The starting design is a helical minibinder of 73 residues, modelled with its first two helices lying against the β-strands of the carbon storage regulator from Thalassoglobus.

Target sequence: MEEAHISEPPFVFSMLILTRVVGQSMLIEDVHLRLEYADDRSIIFSLEKLSGGRETKVRIQRHQIVDVCYNVKLQLISVEGQSAKLGLEHPPSVSIQRFEDESPQN

Starting binder sequence: QNPFRFSREQLLERRLSNLRFFLRTYRVARGELSEEVLEDFRRDFRNYYQEIEREFGDDEEAREVYEEFLASQ

Predicted starting complex, target first:
Amino acid sequence: MEEAHISEPPFVFSMLILTRVVGQSMLIEDVHLRLEYADDRSIIFSLEKLSGGRETKVRIQRHQIVDVCYNVKLQLISVEGQSAKLGLEHPPSVSIQRFEDESPQN
Amino acid sequence: QNPFRFSREQLLERRLSNLRFFLRTYRVARGELSEEVLEDFRRDFRNYYQEIEREFGDDEEAREVYEEFLASQ
């Protein structure tokens, strides 16, 4: 005879809507996520730790959901020109922030 | 044959988690989206739910999320 409790999800997840133009980035803890390409159906973004090393590129289609890192999920909501609207679901303890290029535009 | 596959139960749990995220995204973003984009979003959400139903059959949690989606339109 089994008296089982269905475990609550181990985390309460936070939601963030973030718009990025091709060339802009976000920082998920120590992982740099840069929007590399966008069209009306898809985007390509890159992932690279701030310490350097290998860069991984990921293509996702409109409304597709992928696991990025640190239990963060990313969904492509819409694209307008070179601007992508992204949905992110993440544990509250995971830092996500805009990461702007340090270099001035000439 | 597929030793690295998730179990059927694990695959369903991942699909349900994504379905809930999809619904949450709709609710938060819909005020910022054009009707054209919203129509595409609704279509893709329905297709996502139907794929769950097709692959896993009638799942009570998936149906509840879909009913929430219908109620929020």

From the binder's first helix, Phe21, Phe22, Thr25 and Val28 cover a largely nonpolar surface that includes target Met15, Ile17, Ile65 and Ile77, along with the polar Gln75. The second helix sets Asp40, Phe41 and Asp44 beside target Arg62 and His63. All structures here are generated by a model, and all effects on binding are predicted from them, not measured. Each variant is compared with the parent sequence, the best design up to that point, and all mutations are in the binder.

The first variant has isoleucine in place of Thr25, methionine in place of Ala29 and leucine in place of Asp44. In the parent sequence, Thr25 hydrogen-bonds to target Gln75, Ala29 grazes target Ile77, and Asp44 makes polar contacts with target Arg62 and His63. The calculation strongly disfavors the combination. Ile25 and Met29 reach target Ile17, but the polar bonds of the old residues disappear, as does the salt bridge from binder Glu32 to target Lys85. The added nonpolar contact probably cannot repay these losses.

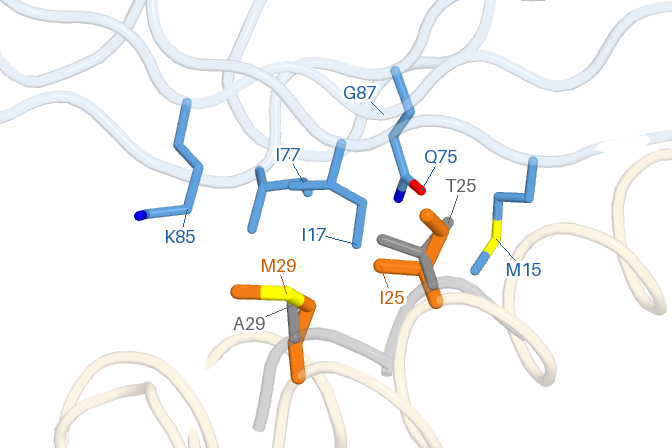
Isoleucine in place of Thr25 and methionine in place of Ala29, with old side chains gray, new ones orange, and target residues, including Ile17, Gln75 and Ile77, blue. Only one of the repeated predictions is pictured each time, with dashes for its possible hydrogen bonds; the text goes by what most predictions agree on, which may be fewer bonds.

Tyrosine in place of Phe22 is paired with phenylalanine in place of Val37. Phe22 rests on target His63, Ile65 and Gln75, while Val37 only brushes target Ile77 and Ser78. This variant is disfavored. Phe37 finds target Glu80, but Tyr22 loses target Gln75, and binder Arg24 loses its hydrogen bond to the target backbone at Phe13. The larger side chains may unsettle the first helix.

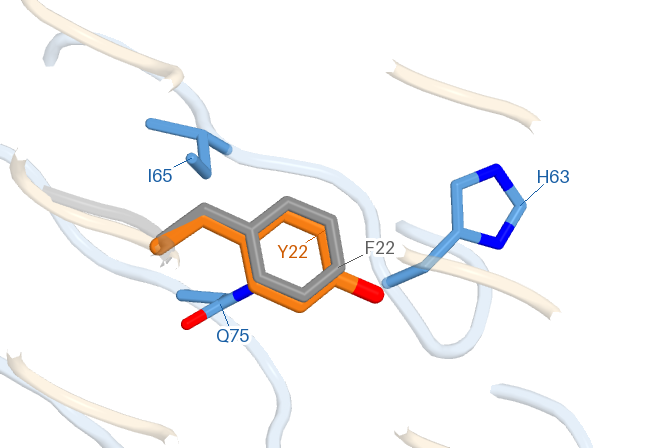
Tyrosine in place of Phe22, beside target His63, Ile65 and Gln75.

On the second helix, a variant puts tyrosine in place of Phe41, which touches target His63 and Ile77, and serine in place of Asp44, the partner of target Arg62 and His63. The pair is favored by the calculation, and both mutations enter the parent sequence. Tyr41 keeps the ring's contacts and adds a hydrogen bond to target Gln75. Ser44 gives up the salt bridge but still hydrogen-bonds to target His63. A hydroxyl that finds a partner at no cost to the ring's packing is a plausible source of the gain, though neither mutation is tested alone.

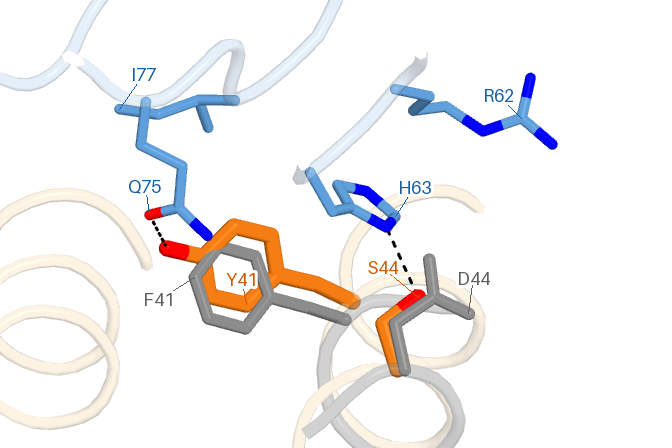
Tyrosine in place of Phe41 and serine in place of Asp44, with target Arg62, His63, Gln75 and Ile77.

Next come tyrosine in place of Asn18 and histidine in place of Leu33. Asn18 lies on target Ile65 and hydrogen-bonds to target Lys73; Leu33, in the loop between the helices, touches target Ile77 and Lys85. The result is strongly disfavored. Tyr18 hydrogen-bonds to target Asp67 instead, and His33 trades its packing for a hydrogen bond to target Lys85. Binder Phe22 and Tyr41 cease to pack against target Gln75, suggesting that the new bonds come at the expense of fit.

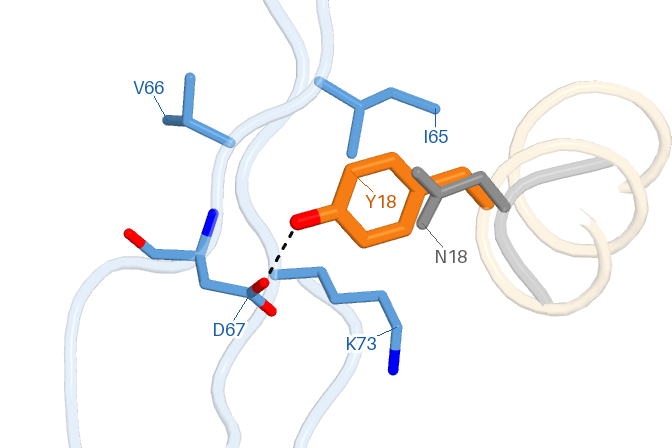
Tyrosine in place of Asn18, near target Ile65, Asp67 and Lys73.

Aspartate in place of Glu32 and glutamate in place of Asp40 alter the reach of two acids, paired with target Lys85 and Arg62 respectively. The calculation is essentially indifferent, and the parent sequence stands. Both salt bridges persist, although Glu40 lacks the old contact with target His63. Their long, flexible partners presumably absorb the difference in length.

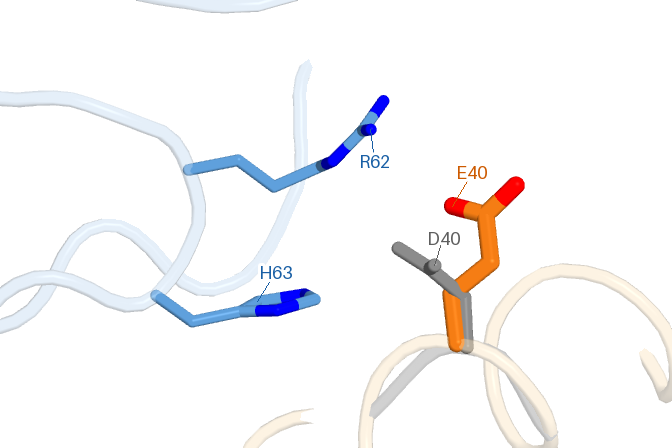
Glutamate in place of Asp40, with target Arg62 and His63.

Another variant carries histidine in place of Arg24 and phenylalanine in place of Leu33. Arg24 at this stage lies against target Met15 and forms a salt bridge with target Glu89, while Leu33 contacts target Ile77 and Lys85. The calculation disfavors the change. Both new residues keep the packing partners, but the salt bridge goes, and binder Phe22 and Tyr41 again lose their packing against target Gln75. Either the shorter, mostly neutral histidine or the bulkier loop residue could be responsible.

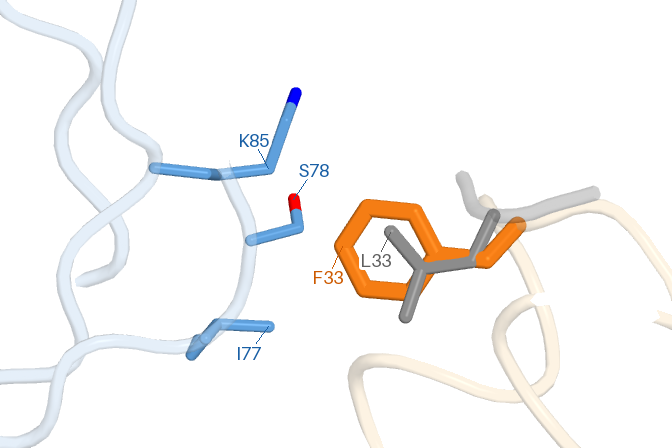
Phenylalanine in place of Leu33, beside target Ile77, Ser78 and Lys85.

Three neighbors on the first helix change together, with arginine in place of Asn18, tyrosine in place of Phe21 and threonine in place of Phe22. All three original residues touch target Ile65, and Phe21 nestles among target Met15, Lys73, Leu74, Gln75, Gly87, Leu88 and Glu89. This variant is heavily disfavored. It cannot be placed reliably on the target, so no new contacts can be described. Removing one ring while adding a hydroxyl to the other may spoil the nonpolar center.

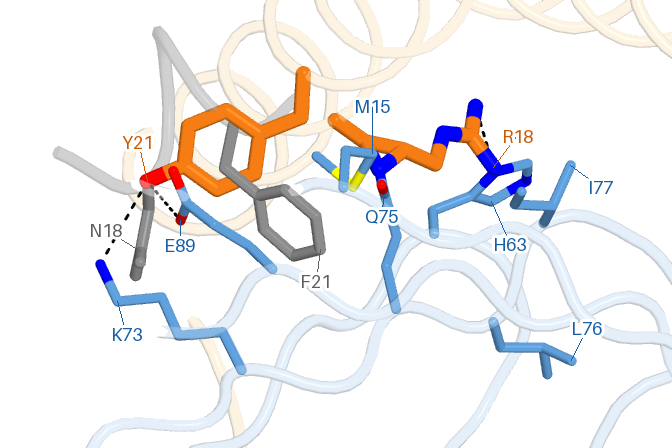
Tyrosine in place of Phe21 and arginine in place of Asn18, with target residues including Met15, Lys73, Gln75 and Glu89.

Threonine in place of Asn18 is combined with tyrosine in place of Thr25. Asn18 contacts target Ile65 and Lys73, and Thr25 sits against target Ile77. The calculation disfavors the pair by a wide margin and yields no dependable binding geometry. Tyrosine may be too large for the threonine's space, although the loss of Asn18 could also matter.

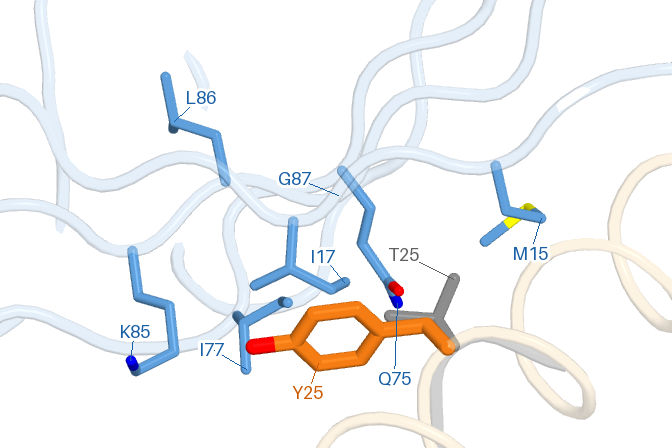
Tyrosine in place of Thr25, laid onto the parent's pose near target Met15, Ile17, Gln75 and Ile77.

The following variant has isoleucine in place of Val28, valine in place of Ala29 and glutamate in place of Asp40. Val28 touches target Ile17, Ala29 scarcely reaches target Ile77, and Asp40 meets target Arg62 and His63. The calculation favors this set, and all three mutations are carried forward. Ile28 now spans target Met15 and Ile17, Val29 spans target Ile17 and Ile77, and Glu40 keeps the salt bridge. Binder Arg24 also regains its hydrogen bond to the backbone of target Phe13. Since Glu40 earlier belonged to a neutral pair, the gain probably comes from modestly larger aliphatic groups filling space over the nonpolar patch.

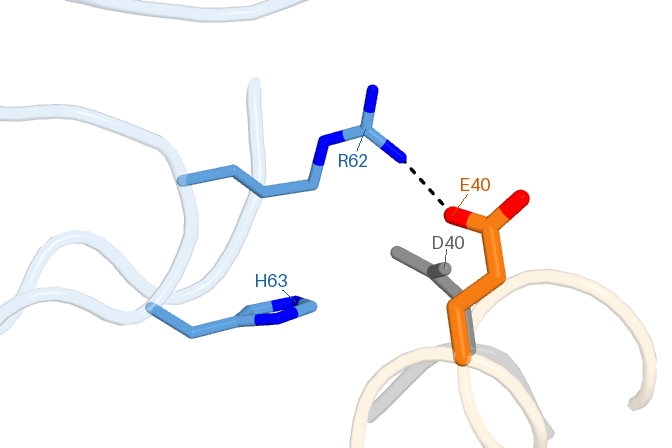
Glutamate in place of Asp40, shown beside target Arg62 and His63.

Alanine in place of Thr25 accompanies glutamine in place of Tyr48. Thr25 leans on target Ile77, whereas Tyr48, on the second helix, has no consistent contact with the target. The variant is disfavored by the calculation. Ala25 only skims the surface beneath it, Gln48 hardly meets target His63, and binder Phe22 shifts from target Ile65 to His63. Alanine may leave a gap, though an indirect effect of Gln48 cannot be excluded.

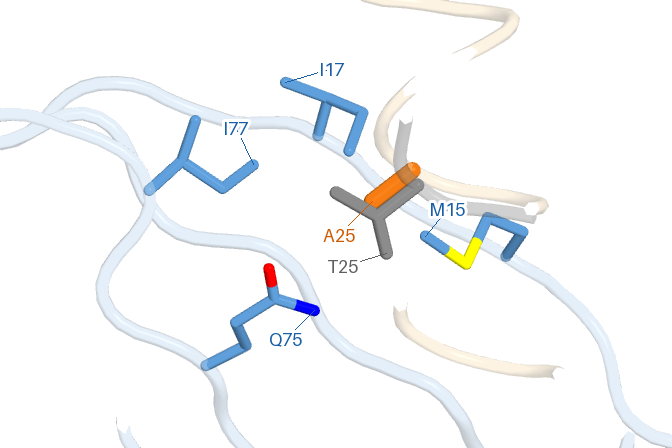
Alanine in place of Thr25, over target Met15, Ile17, Gln75 and Ile77.

Phenylalanine in place of Leu33 returns, now with glutamate in place of Ser44. In the current parent sequence, Leu33 touches target Lys85 and Ser44 hydrogen-bonds to target His63. Together the mutations are strongly disfavored. Glu44 stays against the histidine but loses the hydrogen bond. Phe33 reaches target Ile77, while binder Thr25 loses that contact and binder Val29 leaves target Ile17, so the ring may be displacing its neighbors.

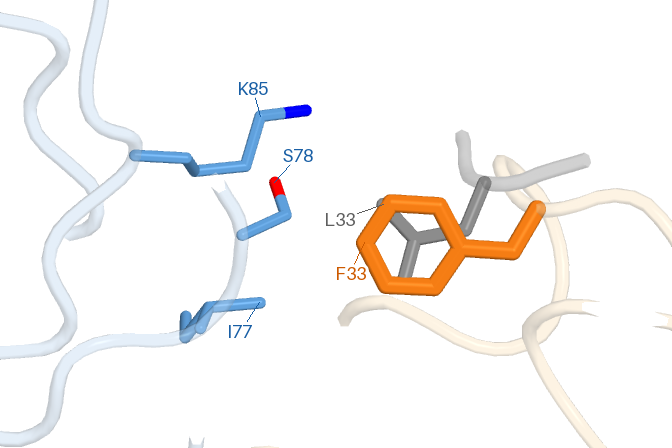
Phenylalanine in place of Leu33, shown with target Ile77, Ser78 and Lys85.

A further variant puts aspartate in place of Asn18, the hydrogen-bond partner of target Lys73, and proline in place of Glu60, a third-helix residue with no lasting target contact. It is neither favored nor disfavored to any clear degree, and is not retained. Pro60 likewise stays out of the interface. Asp18 still rests on target Ile65 and forms a salt bridge with target Lys73, but it also lies close to target Asp67. Attraction and repulsion may roughly cancel.

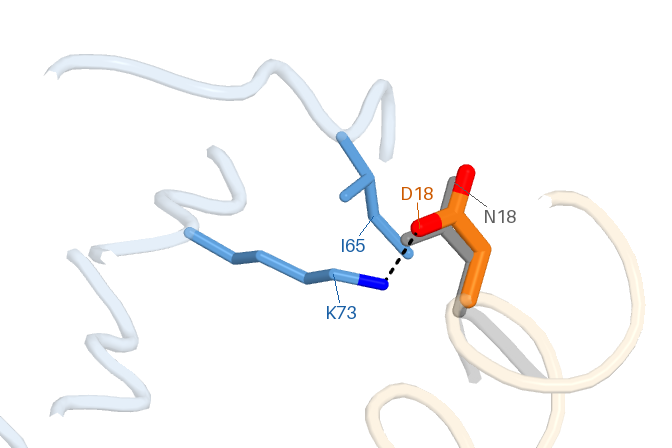
Aspartate in place of Asn18, with target Ile65 and Lys73.

Valine in place of Phe21 and phenylalanine in place of Ile28 move an aromatic ring two turns along the helix. Phe21 occupies the site bordered by target Met15, Ile65 and Gly87, and Ile28 covers target Met15 and Ile17. The calculation strongly disfavors the exchange. Val21 retains only target Ile65, Lys73 and Glu89, Phe28 gains no new partners, and binder Arg24 loses target Phe13 and Met15. The likely cost is an underfilled site at position 21.

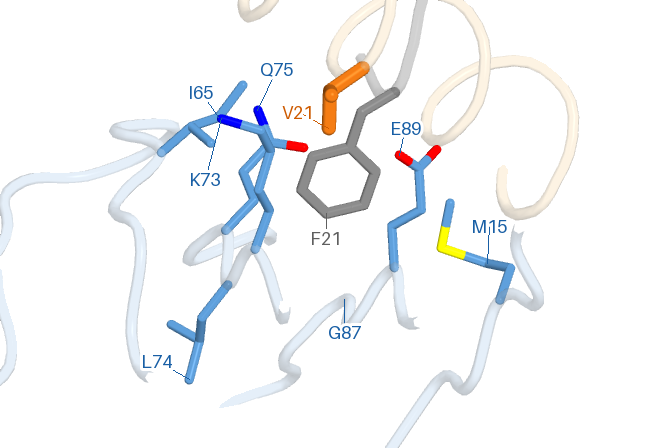
Valine in place of Phe21, among target residues including Met15, Ile65, Lys73 and Glu89.

Aspartate in place of Phe21 is then tried with tyrosine in place of Arg24. Both original residues contact target Met15 and Glu89, and Arg24 also bonds to the backbone of target Phe13. The variant is heavily disfavored, and its placement is uncertain. One may infer that adding an acid near target Glu89 while removing that residue's positive partner compounds the loss of the Phe21 ring.

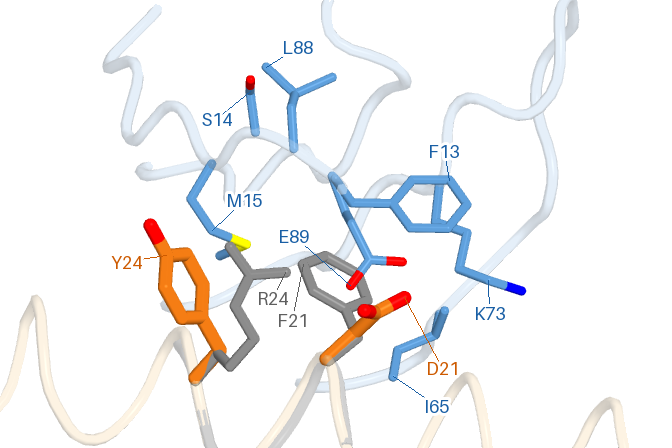
Aspartate in place of Phe21 and tyrosine in place of Arg24, laid onto the parent's pose near target Phe13, Met15, Lys73 and Glu89.

The same positions over target Met15 and Glu89 next receive tryptophan in place of Phe21 and glycine in place of Arg24. This pair is also strongly disfavored by the calculation, with no trustworthy complex to inspect. The indole may be too large, while glycine removes the arginine's contacts and tends to destabilize a helix.

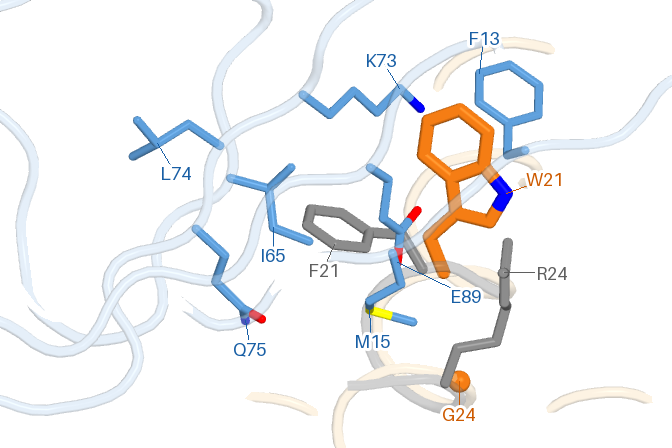
Tryptophan in place of Phe21 and glycine in place of Arg24, with target residues including Phe13, Met15, Ile65 and Glu89.

Tryptophan in place of Phe21 is also paired with leucine in place of Ile28. Phe21 lies between target Met15, Ile65 and their neighbors, and Ile28 touches target Met15 and Ile17. The calculation strongly disfavors the variant and settles on no reliable arrangement. With Arg24 intact and leucine a comparatively mild change, suspicion falls on the bulk of tryptophan, though no contacts are available to confirm it.

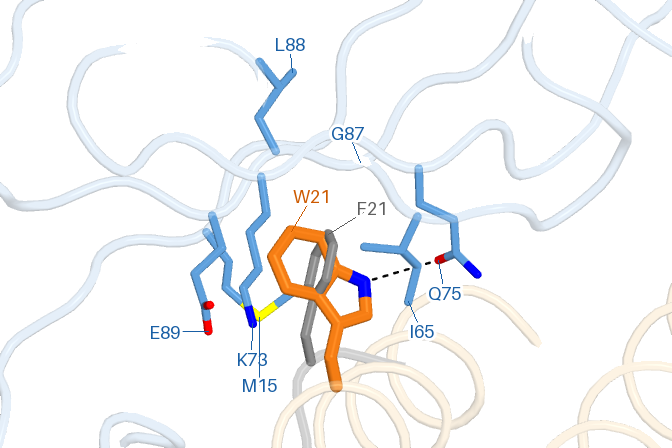
Tryptophan in place of Phe21, with target residues including Met15, Ile65, Gln75 and Gly87.

The best design overall carries isoleucine in place of Val28, valine in place of Ala29, glutamate in place of Asp40, tyrosine in place of Phe41 and serine in place of Asp44. The calculation strongly favors it over the starting design, and its interface is predicted with confidence.

Final binder sequence: QNPFRFSREQLLERRLSNLRFFLRTYRIVRGELSEEVLEEYRRSFRNYYQEIEREFGDDEEAREVYEEFLASQ

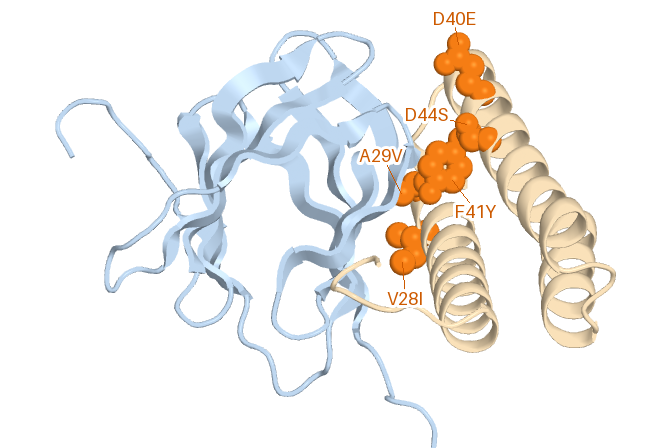
The whole final complex, with the target pale blue, the binder pale orange and the side chains that differ from the start as orange spheres.

Against this target, the predictions favor a closely fitted nonpolar center with polar partners around it. Binder Phe21 appears to be the anchor, since every variant that replaces it is strongly disfavored, although each also carries other mutations. Beside it, the preferred arrangement has Phe22 on target Ile65 and Gln75, a compact threonine at binder position 25, and branched aliphatic residues at binder positions 28 and 29 over target Met15, Ile17 and Ile77. On the second helix, the favored hydroxyl pair, Tyr41 and Ser44, hydrogen-bonds to target Gln75 and His63 respectively.

At the rim, the favored binder keeps Arg14 opposite target Asp67, Asn18 beside target Lys73, and Arg24 between target Glu89 and the backbone of target Phe13. Aspartate appears tolerated at binder position 18, as does either acid at binder positions 32 and 40, facing target Lys85 and Arg62. With the caution due to mutations made in groups, the predictions argue against resizing Phe21, placing rings at binder positions 18, 24, 25 or 33, and giving up the hydrogen bond to target His63.